# Substitutions in a minibinder against an Amycolatopsis DUF3558 protein

The target was a DUF3558 domain-containing protein from Amycolatopsis.

Target sequence: MRHGRVVVLSAVLLAGLAGCADRPNDLETYYDSPGHSATPPSAPPSASATAPDPAVTATRNAQRAIAGEVAAAVLTKDDLASEGVRATSQRPENGDCFHAVPAGDPRGSSWTYPSGSSFVQQVTGYLDQTAVDVLNRVQCDGQKLTVPLPPGAEAVRGWCAGGTCTVLLAAGHVLSGLQVTATSAGRATDAIKSLTPLAARKLPAQP

Starting binder: SWPDIMIRFLKQVLQQVQQQHQQQVQQLQRRANSKKASSRERRQIRRVIRQVNRDYRQYVRQIFQFIRMYKKMKQ

Backbone model:
């Protein structure tokens, strides 16, 4: 009878946990006696000298979870169907407000309106601080813009400078920024107010 | 804060390891209880279960050591 490989099972299980937080038991890598046939038992889970420690696993899982939330927060064409915008690879230069956002691992999208106005979304994730804390420290030039707090966001701040308006939305560890450039501040403001609820619905759920 | 995030995800690692351990031991017990299992096979499976339980307990101890460390960092 072929047995599961005890030592190999232990290493495989822990390696599986190190690679993914919700990994099921992975399989055994038992030693096997020569000439054995049969169906060895599944390799048992085991701690081994080669297994990543739980803190490394937890860190990687946290990073992966936040990266997934960042990706999920990026606006898609379906999200923007009511706005009549088209995706573009041309990106307007970031305004001063986007430059003031602390660096992270950003994801983004760029869009144009039929009028020729444009907007950019930039979504950033922060591992070691909350997005609300980041948002509270952001310093942007321009006139403050009052934006009602949309459902799905914990905090919102907005600014306008000329024909460019910016809003930053925070939830959990995700900061979603929208920058609209239009021919007038009024048009940019209207666009920000229309886009803000759409972006907020993509933010991670609050507990 | 960084300690809060680490404690949260360490607890998630603990929960998943507990669930996987329970499922694996259950599978091994079903194999050991099979009418088709030989006496030699049953003895081998029992040895495997004992090793699995020892390794599980050691890994859980490591998780709690990390949780305690991060709780101290908050103070």

All structures and binding effects here were computed, and experiments would be needed to confirm them.

## Round 1

Substituting F to R at position 9 and Q to V at position 44 was predicted to render the binder far less potent than the starting baseline. Binder F9, in helix 1, had rested against target A58, N61, A62 and A65, while binder Q44 had no stable contact. The variant could not be placed reliably and was dropped. A charged side chain probably suited that alanine-rich surface poorly, although the substitutions were not separated.

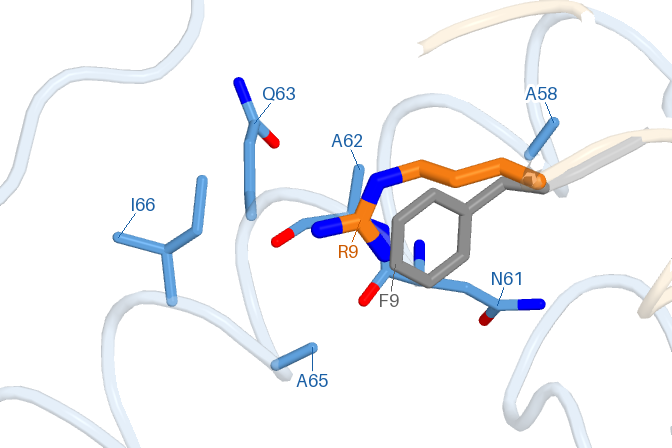
F to R at position 9 on the earlier pose, with the old side chain gray, the new one orange, and target residues including A58, N61, A62 and A65 blue. Throughout, dashed lines are the polar contacts of just the one model drawn; some don't hold up in repeat predictions, and the text doesn't count them.

## Round 2

Relative to the baseline, E to Y at position 41 with F to G at position 66 made a far poorer predicted binder. In binder helix 2, E41 had no lasting contact, but F66 had covered target D53, P54 and A55. Glycine removes the ring and tends to destabilize helices, so it was the likelier cause. The variant had no dependable pose and was set aside.

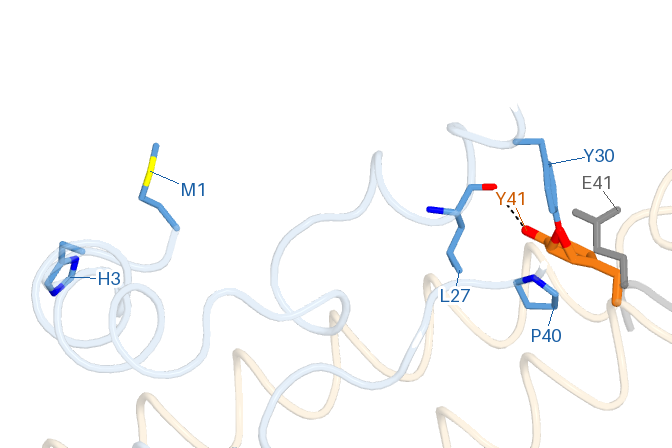
E to Y at position 41, with target M1, H3, L27, Y30 and P40.

## Round 3

Where R to L at position 31 was made, predicted affinity fell sharply. Binder R31 had donated a hydrogen bond to the backbone of target T39, which a leucine side chain cannot do. That bond may have helped hold the starting arrangement, as no convincing pose emerged without it. The baseline stood.

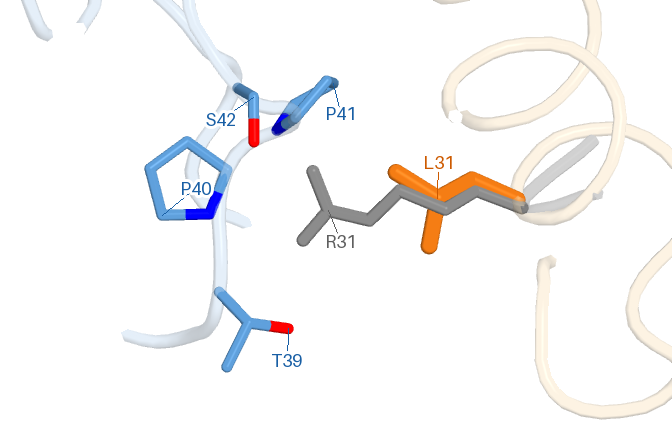
R to L at position 31 on the earlier pose, with target T39, P40, P41 and S42.

## Round 4

The modelled effect of S to R at position 39 and F to Y at position 66 on binding was strongly favorable. Binder Y66 kept the ring contacts with target D53, P54 and A55 and added a hydrogen bond to D53 as the pose shifted. Position 39 had no stable contact before or after, so the new hydroxyl was the more plausible contributor, though it was not tested alone. Both substitutions entered the baseline.

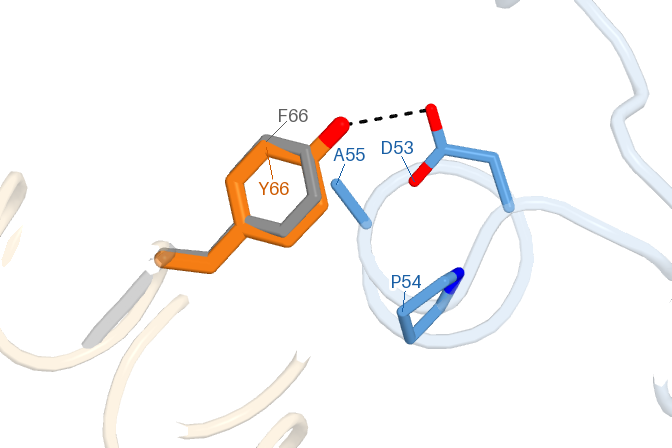
F to Y at position 66, with the old binder on the new pose beside target D53, P54 and A55.

## Round 5

Following Y to W at position 59, the complex was predicted to be far less stable. Binder Y59 had touched target L9 and P54 and hydrogen-bonded to the backbone of P52. In a shifted pose, the tryptophan kept only the P54 contact, suggesting that its larger ring could not reproduce tyrosine's bonding geometry. Tyrosine was retained.

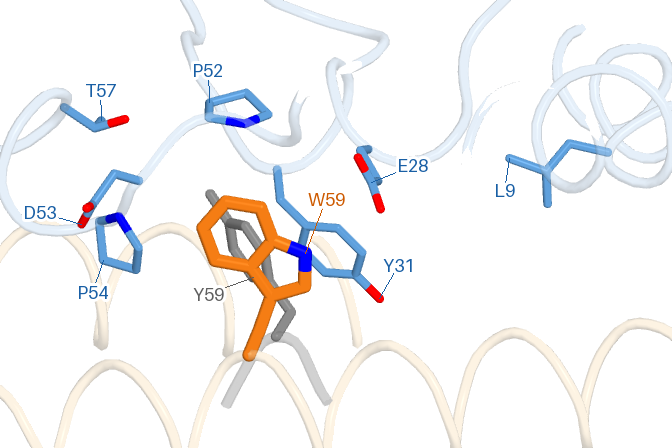
Y to W at position 59, with target residues including L9, P52 and P54.

## Round 6

Pairing Q to H at position 44 with Y to W at position 59 was predicted to render the binder less potent than the baseline. Binder W59 now lay along target A51, P52, D53 and P54, still without the hydrogen bond. This broader packing may have softened the loss seen in round 5, but binder H44 made no stable contact that explained the difference. Neither substitution was kept.

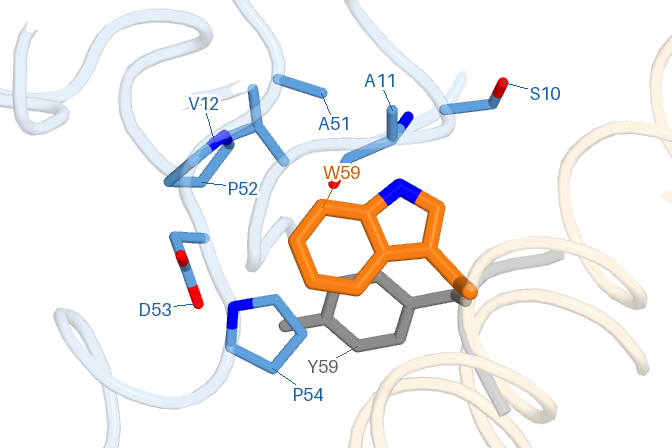
Y to W at position 59, with target residues including A51, P52, D53 and P54.

## Round 7

Relative to the baseline, W to F at position 2 made a better predicted binder. Both rings sat against target L127 and D128, so the contacts alone did not explain the gain. The pose shifted, and the smaller ring may have settled more easily against this loop. The variant became the baseline.

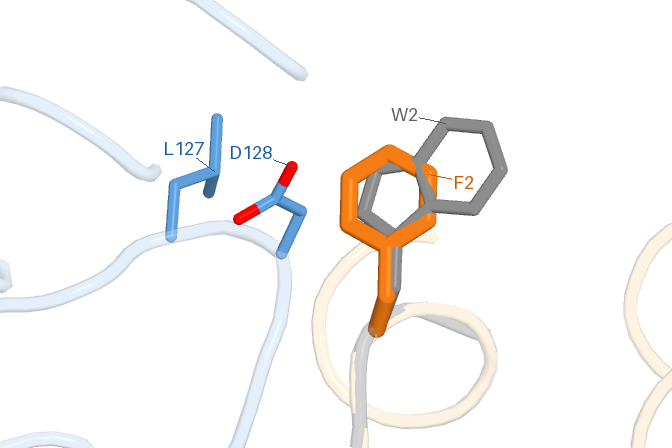
W to F at position 2, with the old binder on the new pose beside target L127 and D128.

## Round 8

Where L to Y at position 10 and D to A at position 55 were made, computed affinity dropped steeply. Binder L10 had leaned on target P54 and A58, and binder D55 on target L17. The variant adopted a different pose, in which the tyrosine only grazed target H173 and the alanine had no regular partner. Either loss could have mattered, and the pair was discarded.

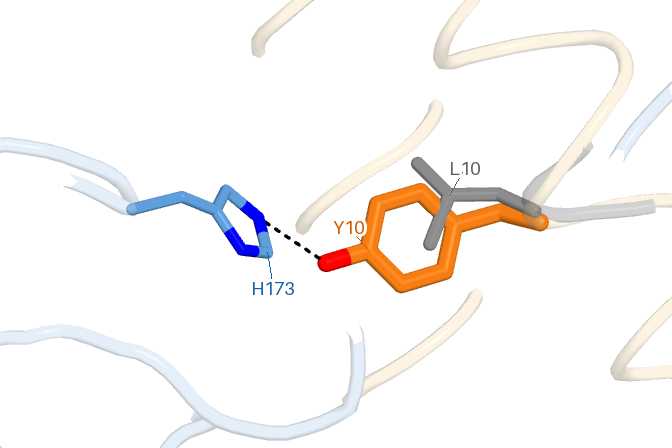
L to Y at position 10, with the old binder on the new pose beside target H173.

## Round 9

The predicted effect of R to P at position 54 and Y to F at position 56 was roughly neutral. Neither binder position had engaged the target consistently, and in a different pose F56 merely brushed target S48. Proline usually disrupts helices, and the contacts did not show why it was tolerated. The baseline was unchanged.

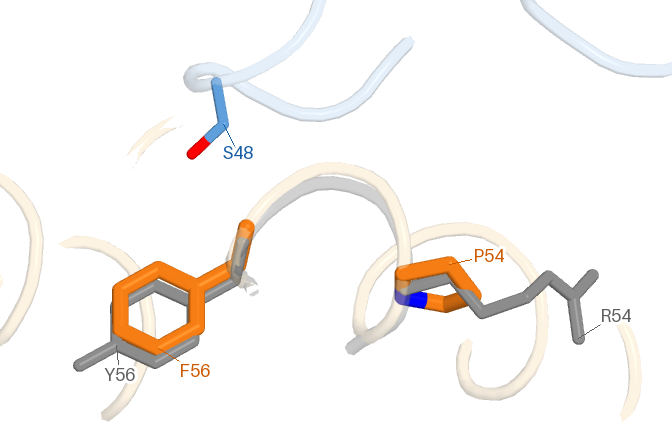
R to P at position 54 and Y to F at position 56, with the old binder on the new pose beside target S48.

## Round 10

Following Q to A at position 20 and R to N at position 31, the modelled complex was about equally stable. The pose shifted, but neither position had a stable contact before or after. Binder R31 no longer held its original hydrogen bond in this baseline, which may explain the contrast with round 3. The pair was not carried forward.

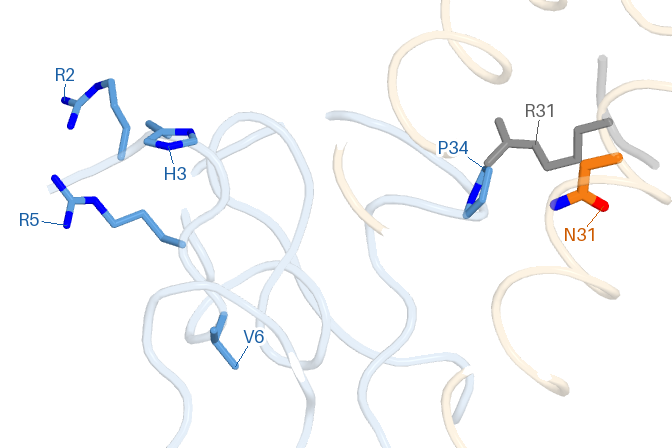
R to N at position 31, with target R2, H3, R5, V6 and P34.

## Round 11

Substituting L to Y at position 10 and E to K at position 41 was predicted to render the binder far less potent than the baseline. Binder position 10 again left target P54 and A58, only skimming L127, D128 and H173 in a different pose, while position 41 remained unengaged. Together with round 8, this suggested that tyrosine was too bulky or polar for the leucine's site. The baseline stood.

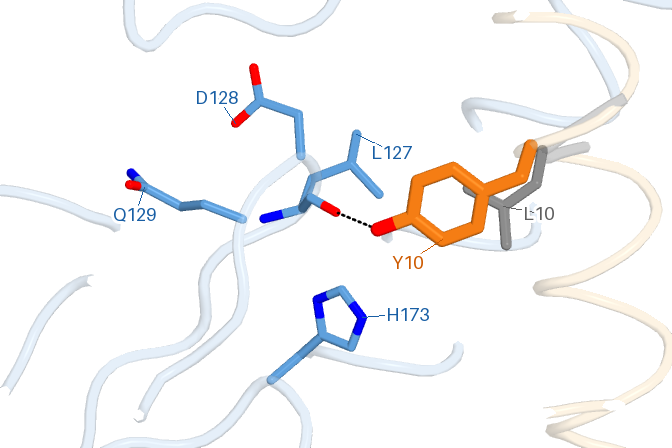
L to Y at position 10, with the old binder on the new pose beside target L127, D128, Q129 and H173.

## Round 12

Relative to the baseline, N to E at position 53 made a roughly equivalent predicted binder. Despite a shift in pose, neither side chain held on to the target, so the added charge probably had little to act on. The substitution was not kept.

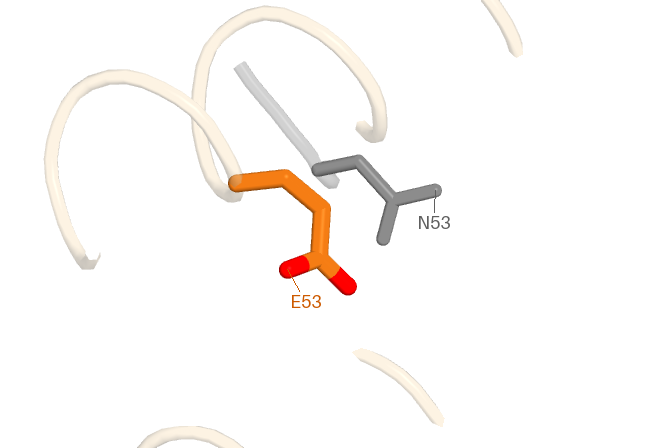
N to E at position 53, with no target residue near enough to draw.

## Round 13

Where V to M at position 13 and R to F at position 31 were made, predicted affinity declined. In a shifted pose, binder M13 kept valine's contacts with target T57 and A58 and also reached P54, while position 31 stayed unengaged. The contacts did not explain the decline, though crowding by methionine or an exposed phenylalanine could have contributed. Both were dropped.

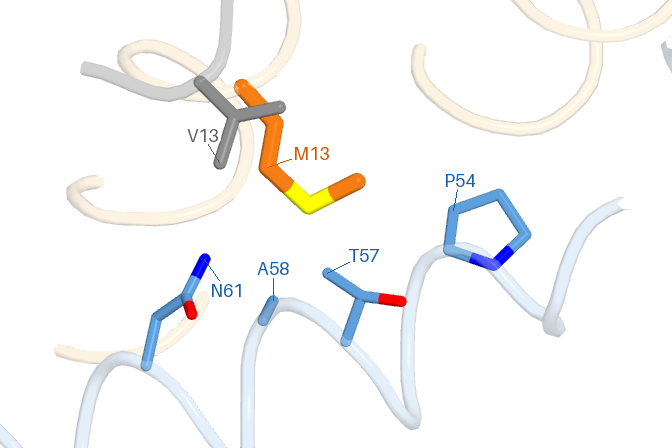
V to M at position 13, with target P54, T57, A58 and N61.

## Round 14

The computed effect of Q to Y at position 20 and Q to F at position 62 on binding was strongly detrimental. Binder Q20 had no lasting contact, whereas Q62 had rested on target P54. Another ring may have crowded that proline, but the variant could not be placed reliably and neither substitution could be singled out. The baseline was retained.

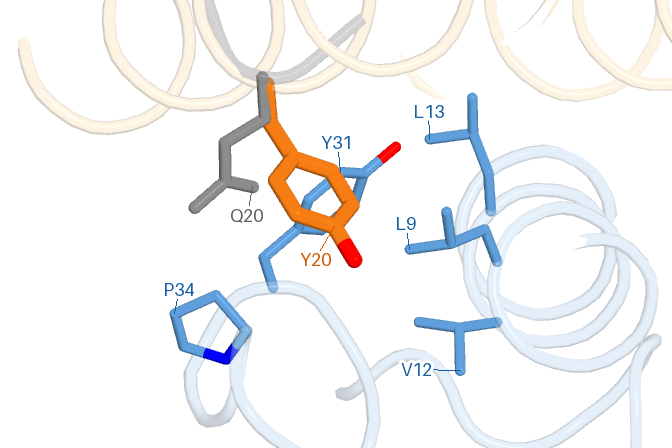
Q to Y at position 20 on the earlier pose, with target L9, V12, L13, Y31 and P34.

## Round 15

Following Y to R at position 66, the complex was predicted to be far less stable. Binder Y66 had hydrogen-bonded to target D53 and covered D53, P54 and A55, and no trustworthy pose was found with arginine. Although arginine can pair with aspartate, charge apparently could not replace the ring here. Tyrosine stayed.

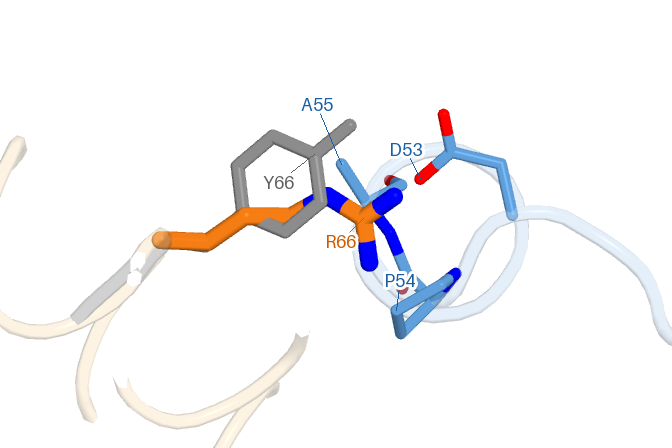
Y to R at position 66 on the earlier pose, with target D53, P54 and A55.

## Round 16

Substituting V to T at position 17 and Q to R at position 62 was predicted to render the binder more potent than the baseline. Binder R62 kept the contact with target P54 and added a salt bridge to D53, while the previously unengaged position 17 lightly touched target S48.

As the pose shifted, binder Q24 gained a hydrogen bond to the backbone of target A47, and binder V48 and V52 met target A43 and S46, respectively. Binder M6 lost its contact with target A55. The salt bridge was a plausible source of the gain, but it was not isolated from the other changes. Both substitutions were kept.

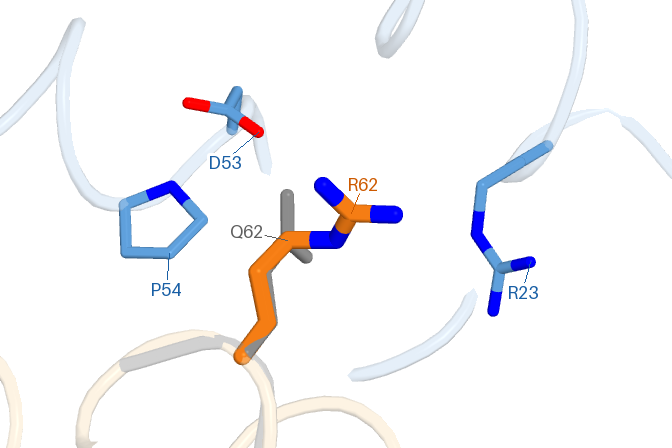
Q to R at position 62, with the old binder on the new pose beside target R23, D53 and P54.

## The best design and what the predictions favored

The round 16 variant ranked highest, with predicted binding far better than the start and a confidently modelled interface. It carried W to F at position 2, V to T at position 17, S to R at position 39, Q to R at position 62 and F to Y at position 66.

Final binder: SFPDIMIRFLKQVLQQTQQQHQQQVQQLQRRANSKKASRRERRQIRRVIRQVNRDYRQYVRRIFQYIRMYKKMKQ

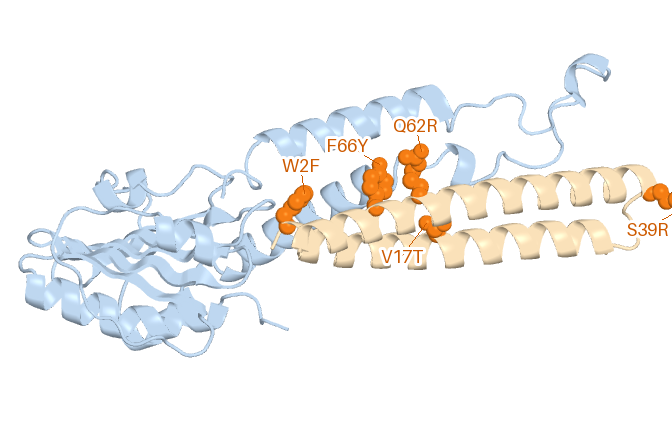
The final complex, with the target pale blue, the binder pale orange and side chains that differ from the start as orange spheres.

On binder helix 1, the predictions favored a hydrophobic face of well-fitted side chains. Phenylalanine was preferred over tryptophan at position 2, against target L127 and D128. Binder I5, F9, L10 and V13 followed the target helix from P54 to I66.

On helix 2, they favored side chains that combined packing with polar bonds around target P52, D53 and P54. These were tyrosine at 59 for the backbone hydrogen bond, and arginine at 62 and tyrosine at 66 for the aspartate. Binder I63 added packing against target P54, and binder D55 hydrogen-bonded to target S46.

The predictions argued against tryptophan at binder position 59 and arginine at 66, and against leucine at 31 in the starting design. With less certainty, because each came with a second substitution, they also disfavored arginine at 9, tyrosine at 10, methionine at 13, phenylalanine at 62 and glycine at 66.